Student: Which surface does this nanobody cover on its target, a YopX protein domain-containing protein from Acidaminococcaceae?

The target sequence is: MVKVKAKDKECWKIWHYGTMESPSVMKVNGCSVAVVPRTVCESTGLTCKGREVYENDWLAVEGDGETHKFLVAWGETEFRAFEDETISYDLQNVLKSKTCRIIGNLYD

The starting binder is: EVQLVESGGGLVQAGGSLGLSCSASGLIDTIKAMGWYRQAPGKQREFVARIIAEDYTLYADTVKGRFTISRDNAKNTVYLQMNSLKPEDTAVYYCSSRGLGNKEYWGQGTLVTVSS

Folding the sequences together gives this model.
């Protein structure tokens, strides 16, 4: 089963982590939890400093005195790191940066 | 299960405009993203545009500035407005969606022909 996270149906501040039982219900530590289906984000299977990276996460990388921000999203055949509407990079390469960190998610 | 139906294809002269639409039905609450791909004869299918959540848009470099993707959540419909069309835009355009469980759904396609 694919690992996912999704927003709690009643409280949008809460992310649940687990697997899907149905389109609107997740299994979280043996319990069924109602979630918002559109907010389901799949795990990429990759980590950033030990934290699992999910679809629609925002990554930040420091370079040349600037913070560069990337959206984790599905490209053509794999998850990629998008810097803008068109420019994307290999996600594993971005995650290798010593300054890379997860700063949020699109549905926050 | 999600069904996607495209419409709006046709013949248009270079420099012209054409709008495509794609209506979604079925388990639509599970749809996370909708978009457009295209395939010209003898070529691999290529990404055109995608809309995530309410309004986060992605475009292929070859169409940026000329094509606009949008959606109407009340109608479960996504649109592709194509302006400044070129002969190389000639292709079958496919609506796509990505939902829960890595399920991808595709429409049957609509042909767009851009004549010189």
């Amino acid at each position: 089963m694919v690992k996912v996270k999704a927003k709690d149906k009643e409280c949008w501040k809460i992310w649940h982590y687990g697997t899907m039982e149905s389109p609107s219900v997740m299994k979280v530590n043996g319990c069924s939890v109602a979630v918002v289906p559109r907010t389901v984000c799949e795990s990429t299977g990759l980590t950033c400093k030990g934290r699992e990276v999910y679809e629609n996460d925002w990554l930040a990388v420091e370079g040349d005195g600037e913070t560069h921000k990337f959206l984790v999203a599905w490209g053509e055949t794999e998850f990629r790191a998008f810097e803008d509407e068109t420019i994307s990079y290999d996600l594993q390469n971005v995650l290798k940066s010593k300054t890379c960190r997860i700063i949020g998610n699109l549905y926050d | 299960e999600v069904q996607l139906v495209e419409s709006g294809g046709g013949l248009v002269q270079a420099g012209g405009s054409l709008g495509l639409s794609c209506s979604a039905s079925g388990l639509i609450d599970t749809i996370k993203a909708m978009g457009w791909y295209r395939q010209a004869p003898g070529k691999q299918r290529e990404f055109v545009a995608r809309i995530i959540a309410e309004d986060y848009t992605l475009y292929a470099d070859t169409v940026k500035g000329r094509f606009t993707i949008s959606r109407d959540n009340a109608k479960n419909t996504v649109y592709l407005q194509m302006n400044s069309l070129k002969p190389e835009d000639t292709a079958v355009y496919y609506c796509s969606s990505r939902g829960l469980g890595n399920k991808e759904y595709w429409g049957q396609g609509t042909l767009v022909t851009v004549s010189s």

Tutor: It covers strands and loops where the target's hydrophobic Met20, Trp58, Trp74 and Phe82 mix with acidic Glu42, Glu55, Glu76 and Glu85. All structures and binding effects here are computed, not measured. Numbering runs sequentially along each chain, without an antibody scheme. Each variant is built on and compared with the incumbent, the best design so far.

Student: Binder Tyr59 in CDR2 lies against target Glu85, their backbones hydrogen-bonded, while the backbone of Asn102 in CDR3 bonds to target Glu42. Does Y59N/N102H strengthen binding?

Tutor: No, predicted binding about matches the start, which remains the incumbent. Asn59 keeps the backbone pairing, and His102 bonds to target Glu42 and meets Trp74 and Phe79. Losses elsewhere, including binder Arg98's salt bridge to target Glu42, may offset the gains.

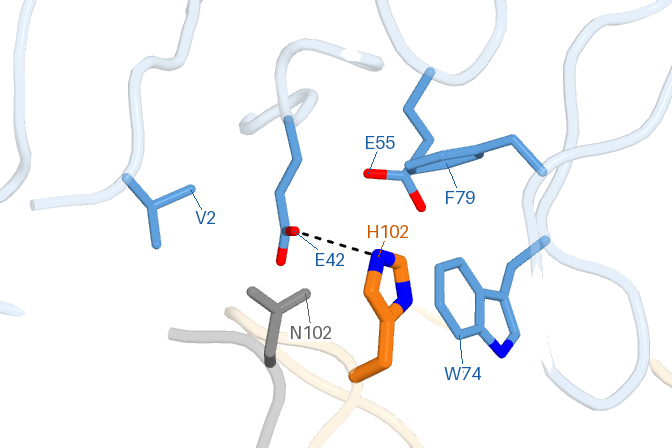
N102H near target Glu42, Trp74 and Phe79, with the old side chain gray, the new orange and target residues blue. Here and below, any dashes link polar atoms that lie close in one sampled model; the text counts only contacts that most of the models share.

Student: What happens to affinity with I52F/L100R? Ile52 in CDR2 grazes target Asn56, Ala73, Leu106 and Tyr107; Leu100 in CDR3 rests on target Met20, Pro23 and Val40.

Tutor: Predicted affinity falls sharply. No reliable bound arrangement emerges, so crowding at 52 and charge on a hydrophobic patch at 100 are only guesses.

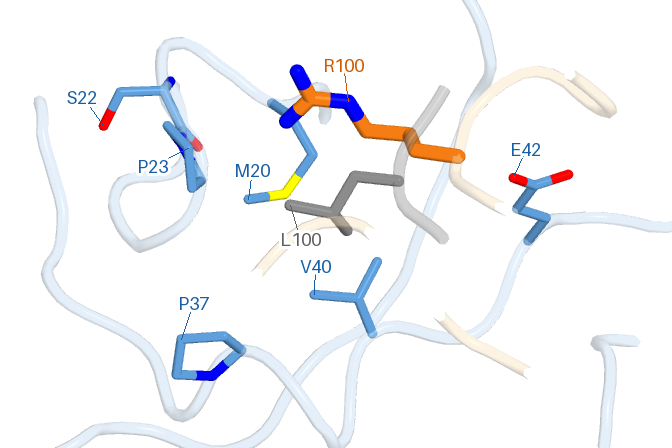
L100R beside target Met20, Pro23 and Val40.

Student: Ala53 in CDR2 touches target Tyr107. Does A53F retain, exceed or fall short of the incumbent's binding?

Tutor: It falls short in the prediction. The ring may be too bulky there, but the binder's placement is too uncertain to tell.

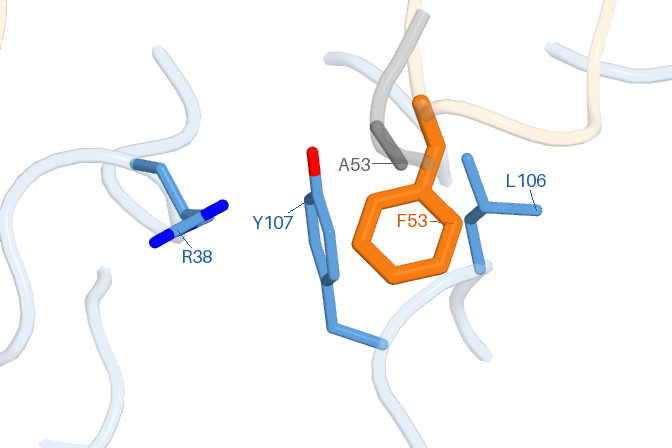
A53F with target Arg38, Leu106 and Tyr107.

Student: Does D29N/N102Y bring stronger binding? Asp29 in CDR1 skims target Pro37 and Arg38, and Asn102 has its backbone bond to target Glu42.

Tutor: No, computed binding weakens greatly. Without a dependable structure, the contacts offer no explanation, and neither mutation can be singled out.

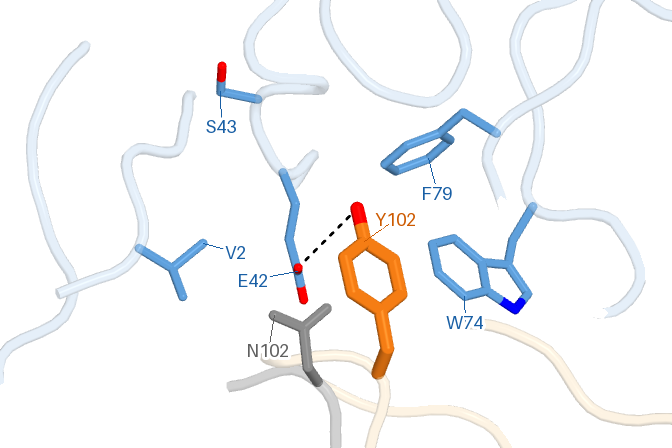
N102Y near target Glu42, Trp74 and Phe79.

Student: Binder Leu58 sits against target Phe82 and Glu85, while Ile52 makes only glancing contact. How does affinity respond to I52V/L58N?

Tutor: It is predicted to drop steeply, and the complex cannot be modelled with confidence. Both mutations remove hydrophobic surface, which could be the cause.

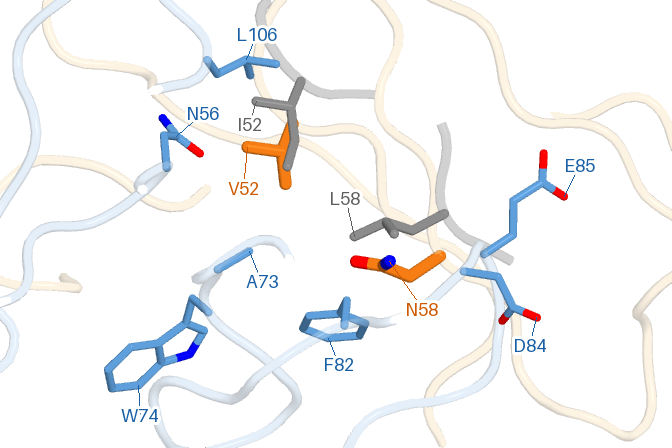
I52V/L58N among target Ala73, Phe82, Glu85 and Leu106.

Student: Tyr56 in CDR2 leans on target Trp58 and Leu71. Where does Y56F stand against the incumbent?

Tutor: Its modelled binding falls short. Phe56 keeps both partners and adds target Leu106, so the contacts don't explain the loss; perhaps the ring's polar tip matters.

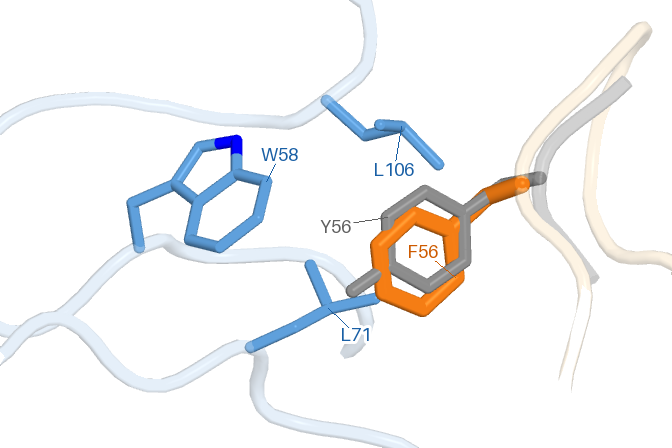
Y56F against target Trp58, Leu71 and Leu106.

Student: Does R50Y/Y56F bind more strongly? It repeats that mutation and replaces binder Arg50, which hydrogen-bonds to the backbone of target Trp74 and Gly75.

Tutor: No, predicted binding is far weaker, with no trustworthy placement. Y56F alone costs less, suggesting that R50Y adds harm, possibly by removing those bonds and a positive charge near an acidic surface.

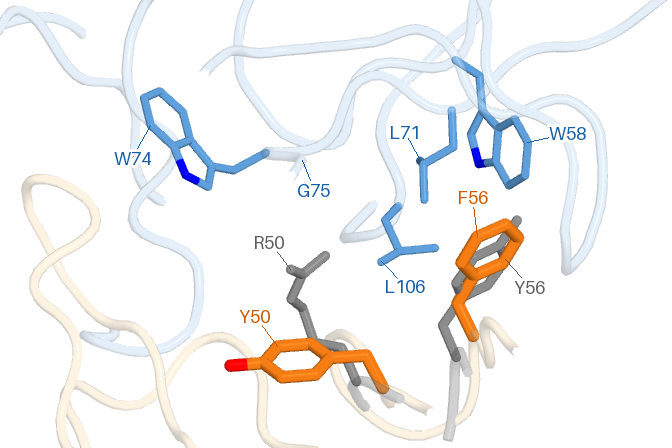
R50Y/Y56F with target Trp58, Leu71, Trp74 and Gly75.

Student: What does L58F/Y59N do to affinity? Both old residues touch target Glu85, and Leu58 also meets target Phe82.

Tutor: Predicted affinity rises, making this the incumbent. Phe58 covers target Ala73 and Phe82. Asn59 keeps the backbone pairing and adds a backbone bond to target Thr86, which binder Asp61 now touches. The larger ring plausibly suits this hydrophobic patch, though this comparison cannot separate the mutations.

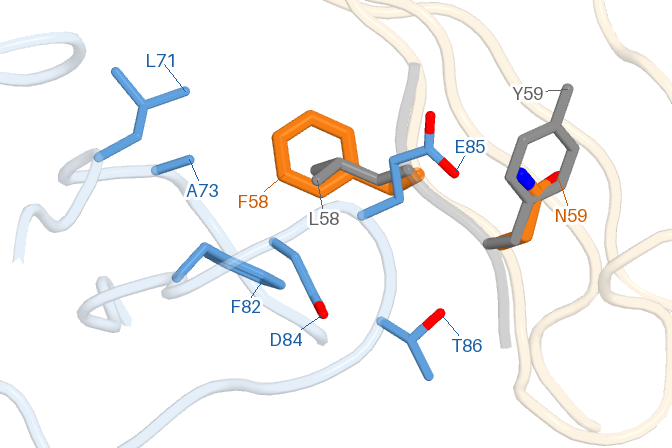
L58F/Y59N beside target Ala73, Phe82, Glu85 and Thr86.

Student: In this incumbent, binder Asn102 rests on target Trp74. Does N102H alone match, exceed or trail its binding?

Tutor: It exceeds it by a wide predicted margin and is carried forward. His102 hydrogen-bonds to target Glu42 and lies against Trp74 and Phe79, while binder Tyr37 and Arg50 engage target Glu76. A polar ring seems suited to this acidic, aromatic site, but context matters: Y59N/N102H gives no gain. That variant differs from this one only at 58, so Phe58 appears to contribute too.

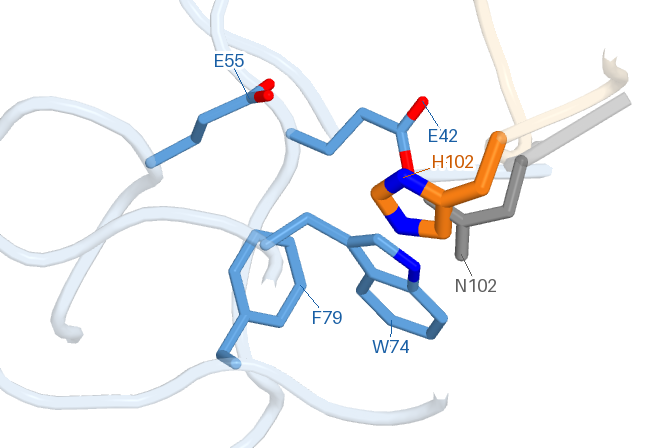
N102H among target Glu42, Glu55, Trp74 and Phe79.

Student: Binder Leu100 now contacts target Met20 and Glu42. Does L100R tighten binding?

Tutor: No, modelled binding weakens greatly. Arg100 keeps only target Met20 and forms no salt bridge with Glu42. The spot probably favors nonpolar packing despite the nearby acid.

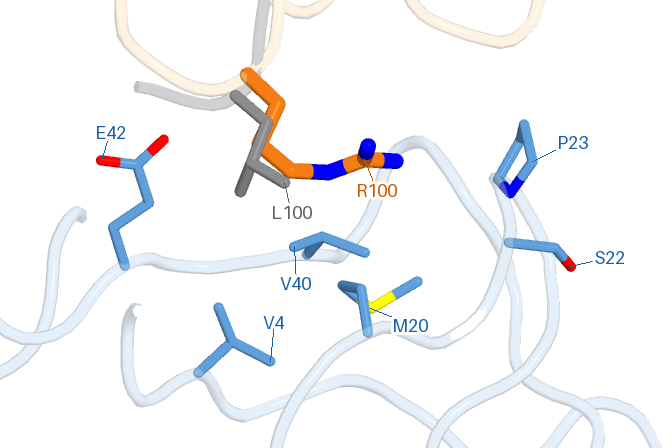
L100R near target Met20, Val40 and Glu42.

Student: What happens with N59R/L100F? It replaces that same leucine along with Asn59, which currently hydrogen-bonds to target Glu85 and Thr86.

Tutor: Computed affinity rises, and this becomes the incumbent. Arg59 makes backbone bonds to both residues and a salt bridge with target Glu85. Phe100 spreads across target Val4, Met20, Val40 and Glu42. Charge pairing, broader packing or both could be responsible.

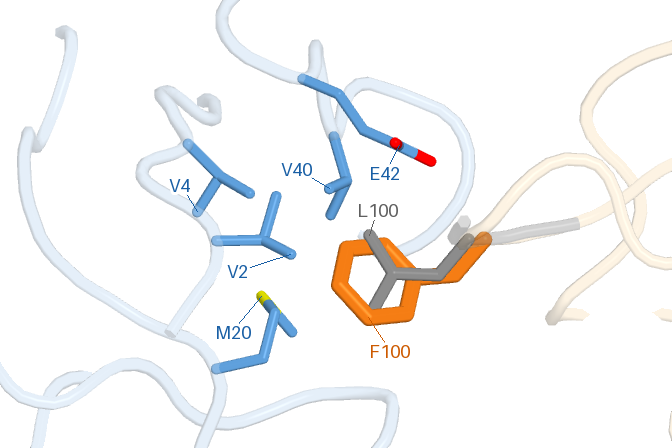
L100F against target Val4, Met20, Val40 and Glu42.

Student: Binder Tyr56 now touches target Trp58, Leu71 and Leu106. Does Y56H retain, improve on or fall below the incumbent's binding?

Tutor: It roughly retains the predicted binding, and the incumbent keeps tyrosine. His56 has the same partners. Given the earlier loss with phenylalanine, a ring bearing a polar group may be preferred.

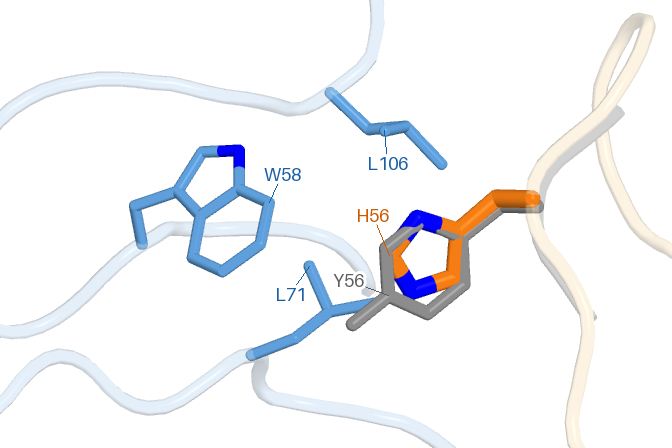
Y56H beside target Trp58, Leu71 and Leu106.

Student: Does F58H/R59Q strengthen binding? Phe58 covers target Ala73 and Phe82, and Arg59 pairs its charge with target Glu85.

Tutor: No, binding is expected to be much weaker. His58 loses target Ala73, and Gln59 keeps the backbone pairing but trades the salt bridge for a hydrogen bond. Either reduced hydrophobic contact or lost charge might account for it.

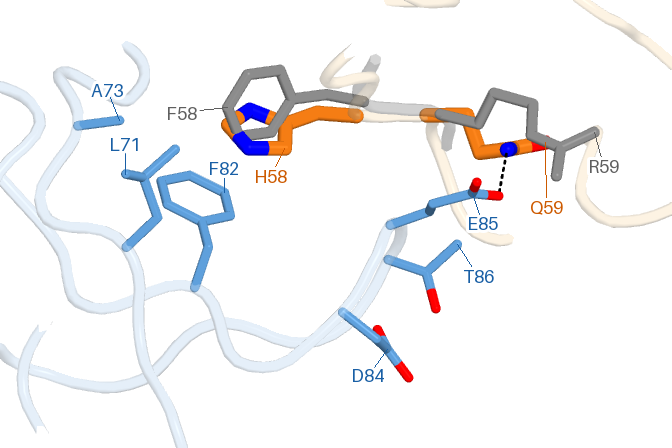
F58H/R59Q with target Ala73, Phe82, Glu85 and Thr86.

Student: How does affinity change with R59Y/H102G? Besides that arginine, it replaces the histidine lying against target Glu42, Trp74 and Phe79.

Tutor: Predicted affinity falls heavily. Tyr59 touches target Glu85 without a salt bridge, Gly102 offers just a backbone bond to target Glu42, and binder Tyr37 leaves target Glu76. These losses probably matter, in unknown proportions.

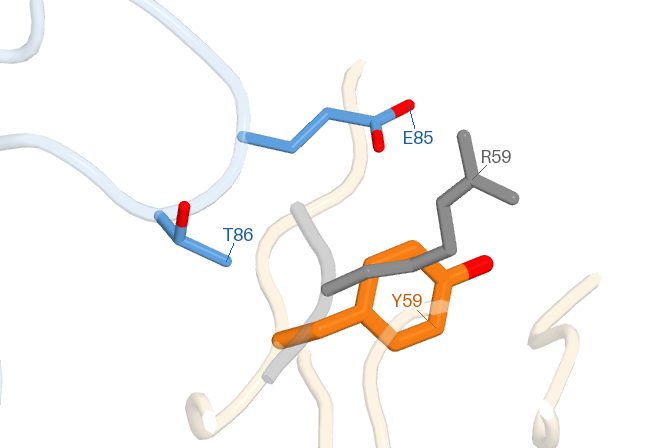
R59Y near target Glu85 and Thr86.

Student: Glu54 in CDR2 has no lasting contact with the target. Does E54L equal, beat or trail the incumbent?

Tutor: It trails in computed binding, although Leu54 reaches target Leu106. That contact doesn't explain the result; a largely exposed position may simply favor a charged residue.

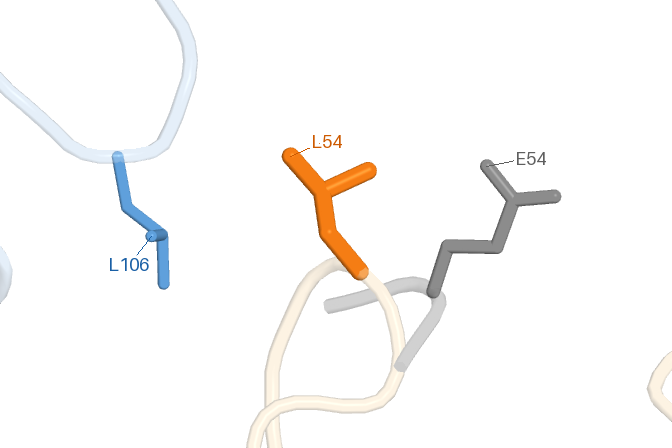
E54L beside target Leu106.

Student: Binder Ile52 now sits against target Leu106. Does I52L give stronger binding?

Tutor: No, predicted binding weakens. Leu52 only brushes target Asn56 and Leu106, and binder Ala53 loses its contact with the latter while Glu54 gains one. The side chains are equal in size, so shape is the likely issue.

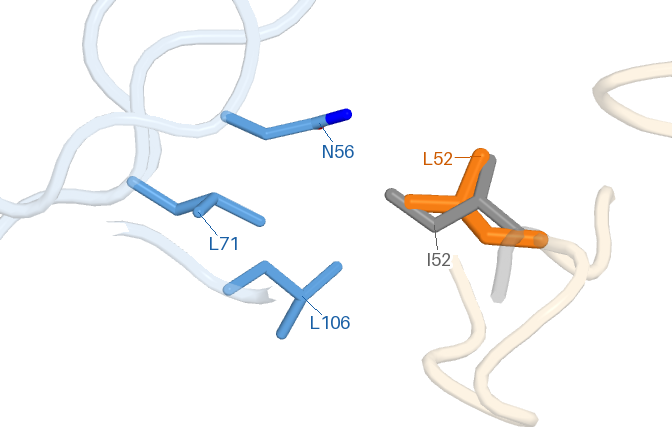
I52L with target Asn56, Leu71 and Leu106.

Student: What does I52V/F100Y do to affinity? It changes that isoleucine and the ring covering target Val4, Met20, Val40 and Glu42.

Tutor: Modelled affinity falls. Val52 scarcely reaches target Leu106, and Tyr100 loses target Val4. The shorter chain, the added hydroxyl or both may loosen hydrophobic packing.

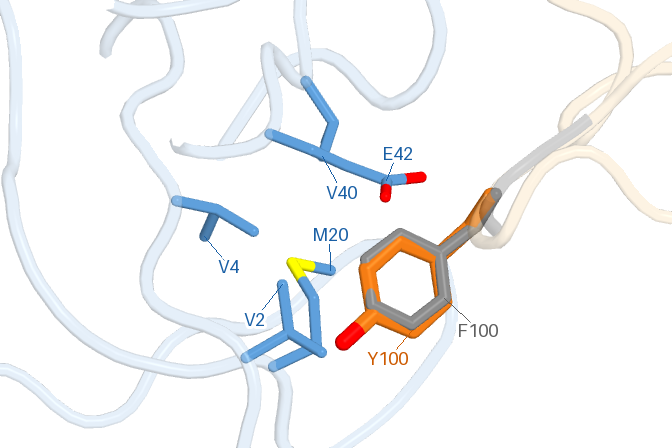
F100Y among target Val4, Met20, Val40 and Glu42.

Student: Which design is best overall?

Tutor: The one carrying L58F/Y59R/L100F/N102H, predicted to bind far better than the start, with a confidently modelled interface. Its sequence is: EVQLVESGGGLVQAGGSLGLSCSASGLIDTIKAMGWYRQAPGKQREFVARIIAEDYTFRADTVKGRFTISRDNAKNTVYLQMNSLKPEDTAVYYCSSRGFGHKEYWGQGTLVTVSS

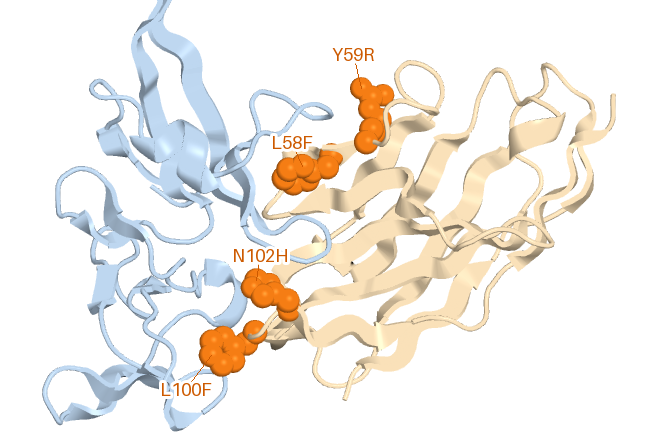
The whole final complex, with the target pale blue, the binder pale orange and side chains that differ from the start as orange spheres.

Student: So what does this target want from a binder?

Tutor: The predictions favor rings on its hydrophobic patches: Phe58 on target Ala73 and Phe82, Phe100 on target Val4, Met20 and Val40, and His102 between target Glu42, Trp74 and Phe79. They also favor tyrosine or histidine at 56, beside target Trp58, and isoleucine at 52, against target Leu106.

Around these, the favored design answers acids with positive charge: Lys32 meets target Glu42 and Glu55, Arg50 and Arg98 meet target Glu76, and Arg59 holds target Glu85 through both backbone and side chain.

The predictions argue against arginine at binder position 100, phenylalanine at 53 or 56, leucine at 52 or 54, and probably tyrosine at 50. Extra hydrophobic contact appears useful only where the side chain's shape and polarity fit the site.